# Nanobody design review: Halomonas peptidase S1

Target, peptidase S1 from Halomonas: MVAIQGKQGRHAWMGALVGAGLMLVGVSGAQANDLNWQATPTYGSVSLSSGFMPDPHQVSLSAGGSTQVTSSLGSGCAGYVHGGAPDVDLYYDAGSLPLHIYVESQTDTTLVINAPDGRWYCNDDAIGLDPMVSFPKAQSGMYNIWVGVWGSSDLRSATLNFTEITPR

Starting nanobody, numbered sequentially like the target: EVKLVESGGGLVQPGGSLRLSCAASGSNVDFFVMGWYRQTPGKQRDLVADIFSSGTINYGDSVKGRFTISRDNTKNTVYLQMNSLKPEDTAVYYCYGFSDDNEPYWGQGTQVTVSS

Structure prediction before any mutation:
Amino acid sequence: MVAIQGKQGRHAWMGALVGAGLMLVGVSGAQANDLNWQATPTYGSVSLSSGFMPDPHQVSLSAGGSTQVTSSLGSGCAGYVHGGAPDVDLYYDAGSLPLHIYVESQTDTTLVINAPDGRWYCNDDAIGLDPMVSFPKAQSGMYNIWVGVWGSSDLRSATLNFTEITPR
Amino acid sequence: EVKLVESGGGLVQPGGSLRLSCAASGSNVDFFVMGWYRQTPGKQRDLVADIFSSGTINYGDSVKGRFTISRDNTKNTVYLQMNSLKPEDTAVYYCYGFSDDNEPYWGQGTQVTVSS
Repeated sequence: MVAIQGKQGRHAWMGALVGAGLMLVGVSGAQANDLNWQATPTYGSVSLSSGFMPDPHQVSLSAGGSTQVTSSLGSGCAGYVHGGAPDVDLYYDAGSLPLHIYVESQTDTTLVINAPDGRWYCNDDAIGLDPMVSFPKAQSGMYNIWVGVWGSSDLRSATLNFTEITPR
Repeated sequence: EVKLVESGGGLVQPGGSLRLSCAASGSNVDFFVMGWYRQTPGKQRDLVADIFSSGTINYGDSVKGRFTISRDNTKNTVYLQMNSLKPEDTAVYYCYGFSDDNEPYWGQGTQVTVSS
């Protein structure tokens, strides 16, 4: 929300505020620069090589945040994430198997991934309310992963899963 | 304290070559992966190359065939040979690594400028 002022000693007030710049509080989709992939991931980093055990590899986290993601970032991108840092970074040494990344939660979550090629891969529903992104020919490298909440900025418990086995 | 230290940047004419080095100092930490990202002002950082302890190598599309990454695991050092340099390769080049102790490391960056 927003406010604006004039000279010293002035106590003028507007019920709506107007800055020196125009501030729109409308819903705008996140741009790539709004998701800080460089920051230390909130729930840590994982290294996995193809054939990893246990499969799935699981990370517990709180999904969500105040940054709204829309399809302007990429196809299937949705939800509210913590734009200030990834939830998890994956360093993956790929083999010949596919890599599937999916979320399990009691609520409608979304998945937003920046892959080693720098492209954004997203999904907001694939297994009921549980989003999945699949890489049939996964690149080796760093994946930056955000888990969002659809429809609100509330935080929700979730489990992030990495698997080379087709999930049920 | 483990630090990644880059060297070898500088000014070069188009078509020239540079060799970057990045050494991990201060520890016997083993790295799962080491590599290079680059950043141009106002643009997102993009992958240049990385190399896993397994020997797996990954290159960014814009540098394939021109750049070669190599690694000396005994010195925890990664090298980037950059040939056929273009003005578009002008950027700050950041070394990075992810250790077997699950810690990420980033260098402070070295400037590469390709200009006539």

Every structure and binding outcome here comes from computation, with no experimental measurement behind it.

## Glutamate in place of Asp50

This mutant is predicted to perform far worse than the starting nanobody, which remains the working design. In CDR2, Asp50 only grazes the target's Gly141, whereas the longer glutamate hydrogen-bonds to that residue's backbone. However, the pose shifts, parting binder Tyr37 from target Trp37 and binder Phe52 from Gly141. The new bond may cost more in fit than it returns.

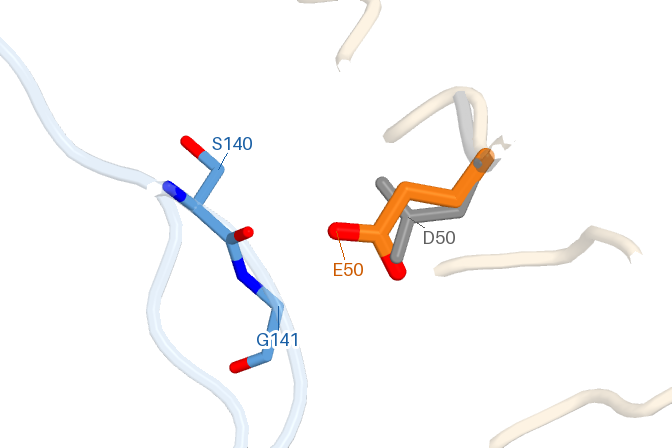
Glutamate in place of Asp50 near target Ser140 and Gly141, with the old binder laid onto the new pose, the old side chain gray, the new one orange and target residues blue. The close-ups each come from a single predicted structure, whose polar contacts are dashed; the description keeps to bonds found in a majority of the models.

## Tyrosine in place of Phe52, isoleucine in place of Ser54, glycine in place of Thr56, tryptophan in place of Phe98

The computed outcome is strongly negative for binding, and the mutant has no reliable placement. In the working design, Phe52 lies against target Tyr92, Asp93, Ser140 and Gly141, while CDR3's Phe98 covers target Ser45, Ser47 and Tyr91. Ser54 and Thr56 hydrogen-bond to Asp93, which isoleucine and glycine cannot do through side chains. That is a plausible cause, though no replacement is isolated.

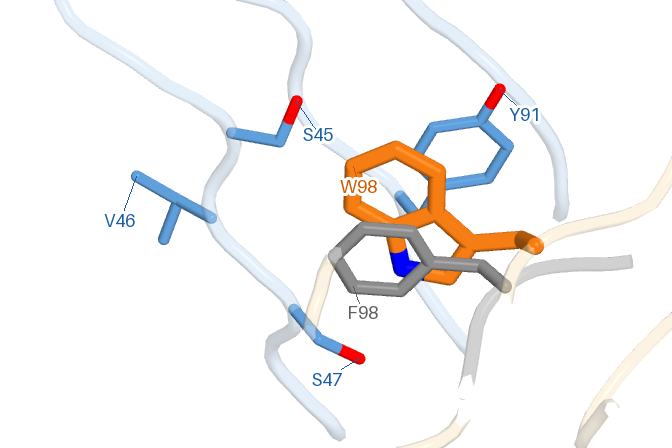
Tryptophan in place of Phe98, with target Ser45, Val46, Ser47 and Tyr91.

## Lysine in place of Thr56

When lysine is introduced here, predicted binding is greatly weakened. It exchanges threonine's hydrogen bond to target Asp93 for a salt bridge and also bonds to the backbone of target Ala94. These favorable-looking contacts do not explain the result, although immobilizing and partly desolvating a long, charged side chain can be costly.

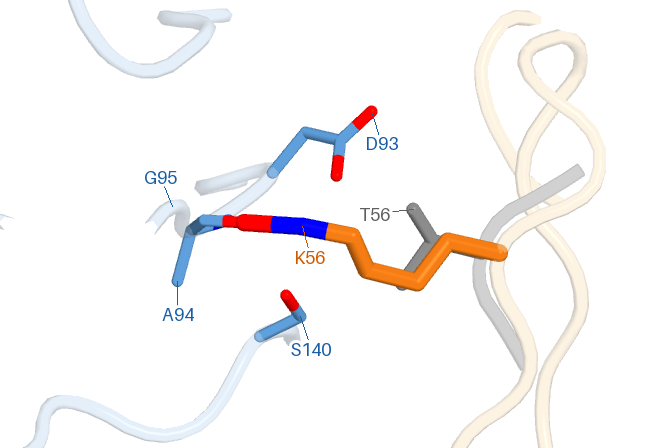
Lysine in place of Thr56, with target Asp93, Ala94, Gly95 and Ser140.

## Tyrosine in place of Ser54

This replacement is predicted to be highly detrimental, leaving no dependable model of the complex. Serine hydrogen-bonds to target Asp93 from close to the CDR2 backbone. Tyrosine carries its hydroxyl beyond a bulky ring, probably too far out to do the same job.

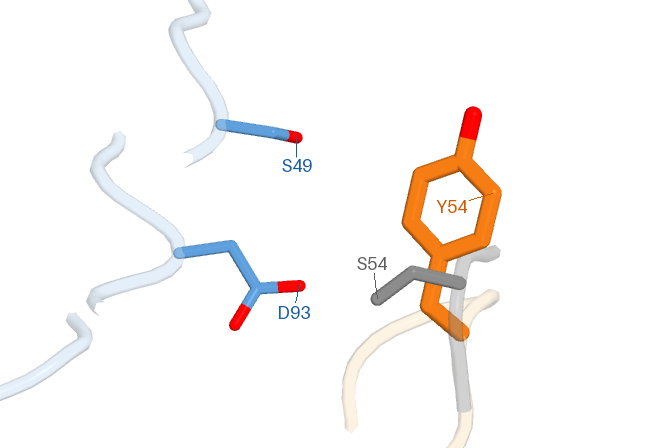
Tyrosine in place of Ser54, with target Ser49 and Asp93.

## Leucine in place of Phe32, glycine in place of Asp50, aspartate in place of Ser54, glutamine in place of Asn102

Under these replacements, predicted affinity falls steeply and the pose becomes uncertain. Leucine removes the CDR1 ring resting on target Ser47 and Tyr91, and aspartate puts a negative charge where serine donates a hydrogen bond to target Asp93. Either could hurt. Asp50 and Asn102 only brush target Gly141 and Ser47, respectively, but their replacements cannot be cleared of blame.

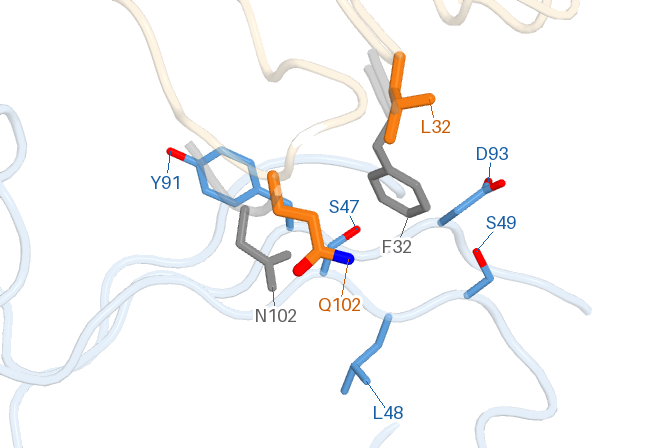
Leucine in place of Phe32 and glutamine in place of Asn102, with target Ser47, Leu48, Ser49, Tyr91 and Asp93.

## Isoleucine in place of Val33

This mutant is expected to bind more loosely than the working design. The extra carbon turns a marginal CDR1 contact with target Tyr91 into real packing, but the pose moves. Possibly the larger side chain fits only by displacing the binder.

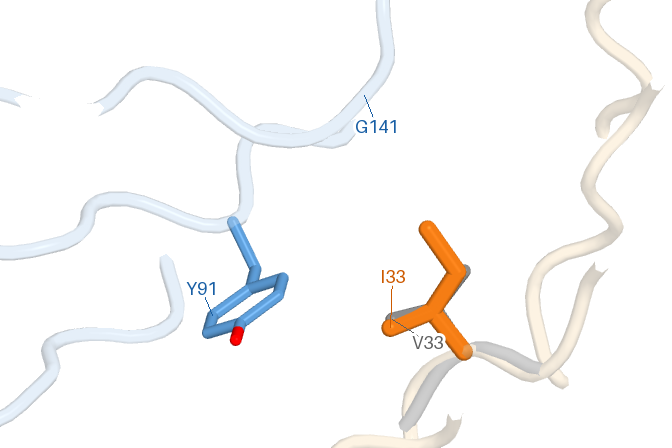
Isoleucine in place of Val33 near target Tyr91 and Gly141, with the old binder laid onto the new pose.

## Arginine in place of Phe32

The arginine form performs far worse in the prediction and finds no trustworthy pose. Phenylalanine presents a flat, nonpolar face to target Ser47 and Tyr91, which a flexible, charged side chain probably cannot reproduce.

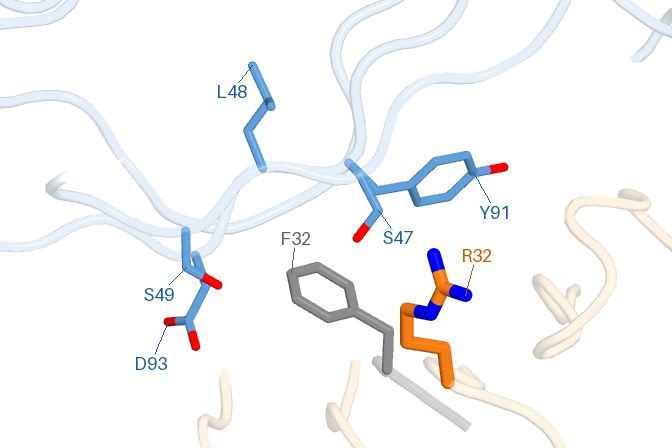
Arginine in place of Phe32, with target Ser47, Leu48, Ser49, Tyr91 and Asp93.

## Alanine in place of Pro104

The computed outcome is positive for binding, and this mutant becomes the working design. Both residues only skim target Tyr91, and binder Tyr37 loses its packing with target Trp37, so the contacts do not account for the gain. Removing proline's backbone constraint may let CDR3 settle more comfortably.

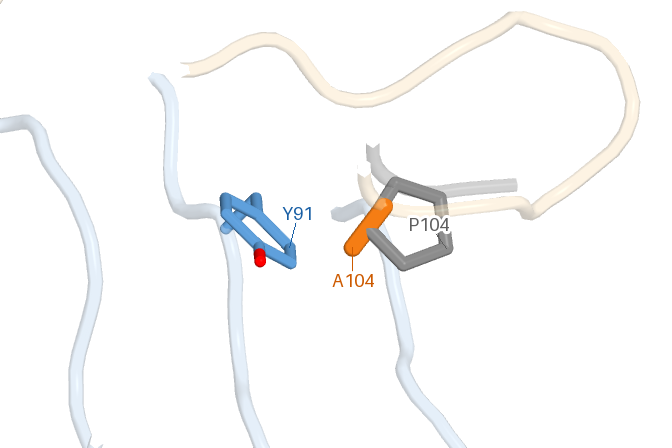
Alanine in place of Pro104, with target Tyr91.

## Isoleucine in place of Val33, serine in place of Phe52, histidine in place of Asn102, arginine in place of Ala104

With these introduced, modelled binding is much weaker and no convincing complex emerges. Serine strips away Phe52's broad contact around target Tyr92 and Asp93. The other replacements enlarge side chains that lightly touch target Tyr91 or Ser47. Isoleucine has already proved unfavorable alone, but each replacement's share here is unknown.

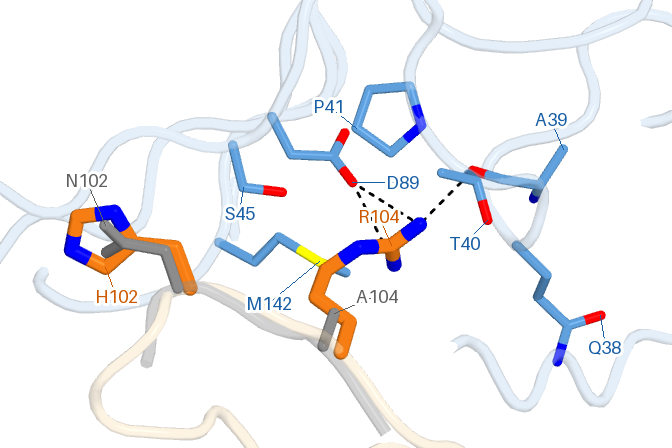
Arginine in place of Ala104 and histidine in place of Asn102, with target residues including Gln38, Ser45, Asp89 and Met142.

## Glutamate in place of Asp50, alongside Ala104

Applied to the current working design, glutamate is predicted to be very harmful. It again bonds to the backbone of target Gly141. Binder Tyr37 gains a hydrogen bond to the target's Met142 backbone and binder Gln44 meets target Gly118, but Thr56 loses its bond to target Asp93. In both backgrounds, the longer acid appears to disturb neighboring CDR2 contacts.

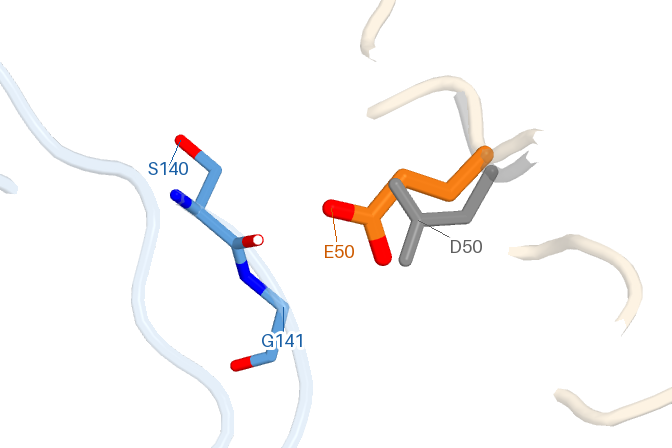
Glutamate in place of Asp50, with target Ser140 and Gly141.

## Valine in place of Tyr96

Under this replacement, expected affinity drops sharply. Tyr96, at the base of CDR3, sits against target Tyr91, while valine makes no lasting contact and is probably too short. Binder Tyr37 gains a bond to the target's Met142 backbone, but binder Asn58 loses its bond to the Ser140 backbone.

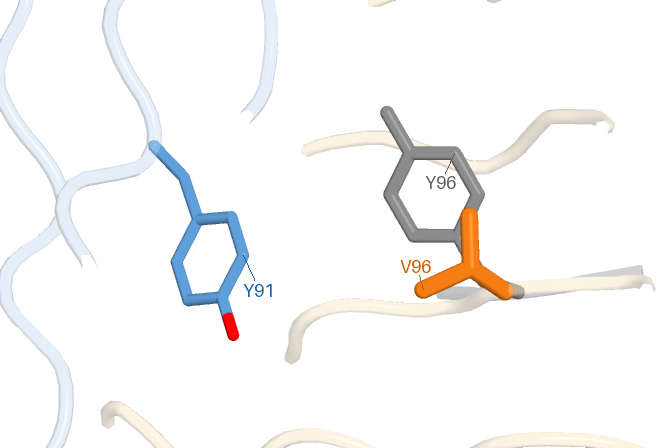
Valine in place of Tyr96, with target Tyr91.

## Aspartate in place of Ser53

This mutant is predicted to bind more tightly and takes over as the working design. Ser53 in CDR2 has no persistent target contact, and aspartate brings a negative charge near target Asp93, normally a liability. Binder Tyr37 does regain its packing with target Trp37, so the benefit may be indirect; the local chemistry does not explain it.

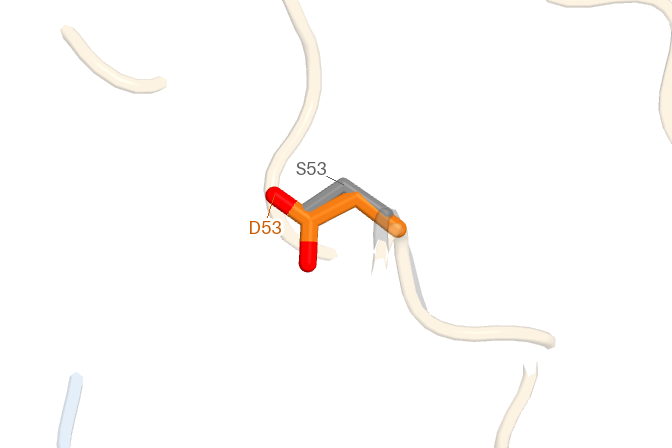
Aspartate in place of Ser53, with no target residue near enough to be drawn.

## Serine in place of Val29, glycine in place of Asn58, valine in place of Phe98, aspartate in place of Asn102

This form performs better in the prediction, and all of its replacements are carried forward. Asp102 hydrogen-bonds to both the side chain and backbone of target Ser47, which asparagine only brushes. Val98 keeps the contact with target Tyr91 but lets go of Ser45 and Ser47. Gly58 gives up asparagine's bonds to target Gln139 and Ser140, and position 29 has no stable contact either way.

The pose also shifts. Binder Tyr37 leaves target Trp37 to lie against Pro116 and bond to the Met142 backbone, and binder Gln44 reaches target Gly118. Val33 loses its packing with Tyr91, as does Phe52 with Gly141. The smaller Val98 may make room for Asp102, but the gain can only be credited to the set.

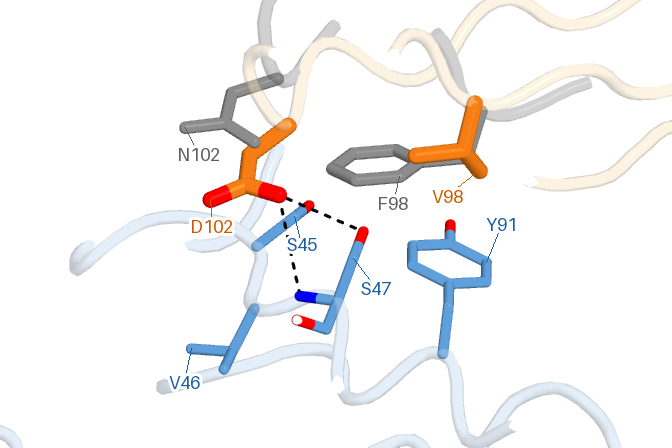
Valine in place of Phe98 and aspartate in place of Asn102, with target Ser45, Val46, Ser47 and Tyr91.

## Valine in place of Phe52

The computed effect on binding is severely negative, with no credible pose. Phe52 still spans target Tyr92, Asp93 and Ser140 in the working design. Valine is also nonpolar, so the ring's reach and flat shape seem to matter beyond hydrophobicity.

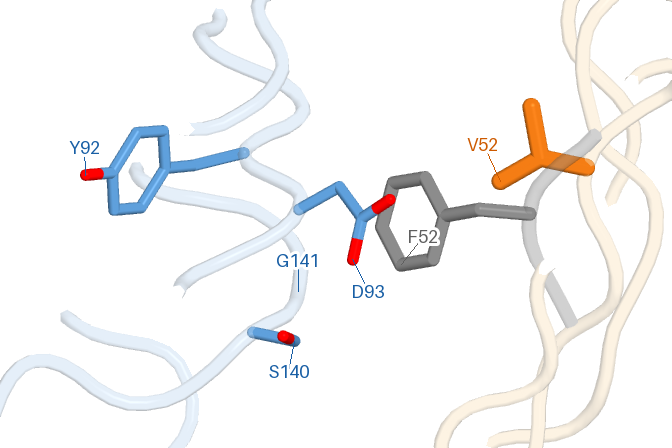
Valine in place of Phe52, with target Tyr92, Asp93, Ser140 and Gly141.

## Tryptophan in place of Tyr96

When tryptophan is introduced, predicted binding is greatly reduced. The larger ring keeps target Tyr91 and adds Met142. However, binder Tyr37 loses its Pro116 packing and its bond to Met142, binder Gln39 loses a bond to target Trp37, and Asp53 comes close to the like-charged target Asp93. Given the valine result too, this site appears to need a ring of about tyrosine's size.

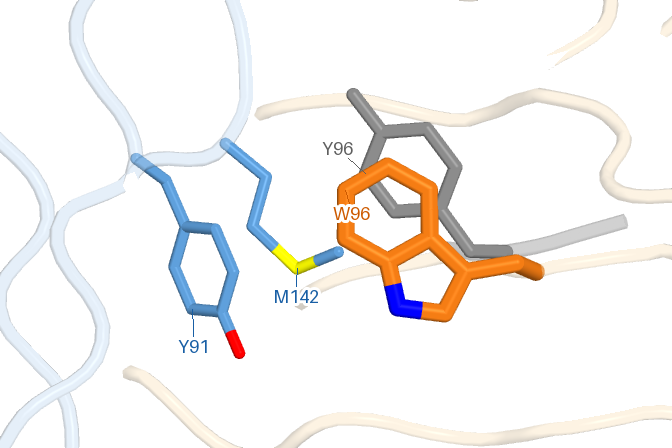
Tryptophan in place of Tyr96, with target Tyr91 and Met142.

## Valine in place of Thr56, alanine in place of Ser99, lysine in place of Asp102, arginine in place of Ala104

Together these are predicted to be strongly detrimental, and the mutant cannot be placed with confidence. Valine lacks the hydroxyl that bonds to target Asp93, and lysine removes the carboxylate that holds target Ser47. Arginine adds bulk where Ala104 now nestles against target Tyr91, while Ser99 has only a glancing contact with Ser47 to lose. The individual effects cannot be separated.

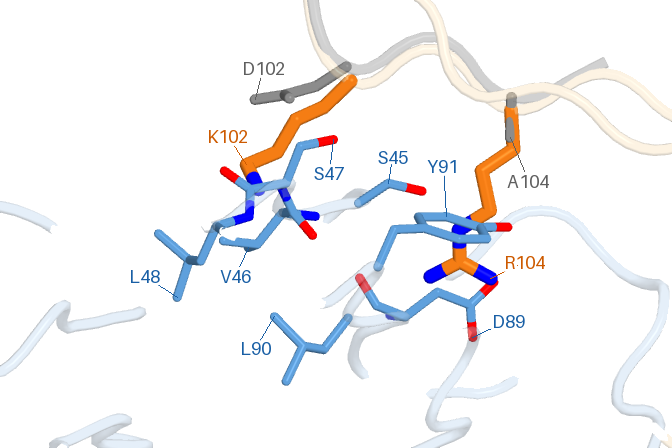
Lysine in place of Asp102 and arginine in place of Ala104, with the mutant laid onto the earlier design's pose beside target residues including Ser45, Ser47, Asp89 and Tyr91.

## The final design

The best design overall carries Ser29, Asp53, Gly58, Val98, Asp102 and Ala104. It is predicted to bind far better than the starting nanobody, with a confidently modelled interface.

Final sequence: EVKLVESGGGLVQPGGSLRLSCAASGSNSDFFVMGWYRQTPGKQRDLVADIFDSGTIGYGDSVKGRFTISRDNTKNTVYLQMNSLKPEDTAVYYCYGVSDDDEAYWGQGTQVTVSS

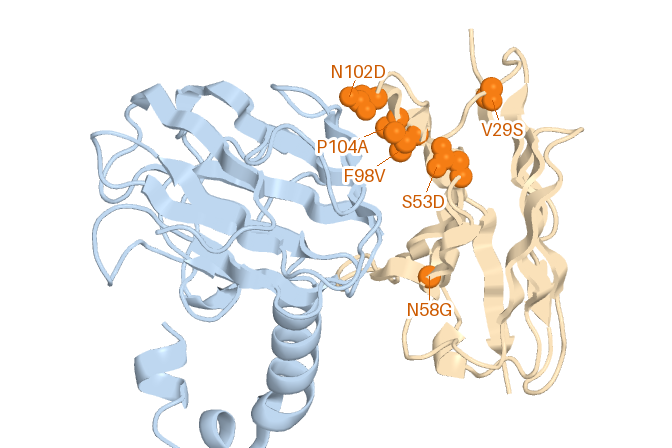
The whole final complex, with the target pale blue, the binder pale orange and side chains that differ from the start as orange spheres.

## What the predictions favor against this target

The target's strand residue Tyr91 is best served by a close-fitting cluster: aromatic Phe32 and Tyr96, with small Val98 and Ala104. At target Asp93, the predictions favor the short hydroxyl side chains of Ser54 and Thr56, beside Phe52's ring. Target Ser47 suits a hydrogen-bond acceptor such as Asp102, although that replacement is never tested alone.

The nanobody framework carries the rest of the modelled interface. Tyr37 and Trp106 meet target Met142, and Gln39, Arg45 and Trp106 lie against target Trp37. Gln44 bonds to target Trp120, Asp46 and Leu47 contact the target's Asp117 and Pro116, and Arg45 bonds to target Asn114, Ala115, Met142 and Asn144. These positions are never varied, so keeping their aromatic and polar side chains is the cautious choice.

The predictions argue against giving up the rings at binder positions 32 and 52, changing the size of Tyr96, or lengthening the side chains at 33, 50, 54 and 56. An added bond or packing contact often accompanies weaker predicted binding here, so judge each replacement by how the whole interface fits.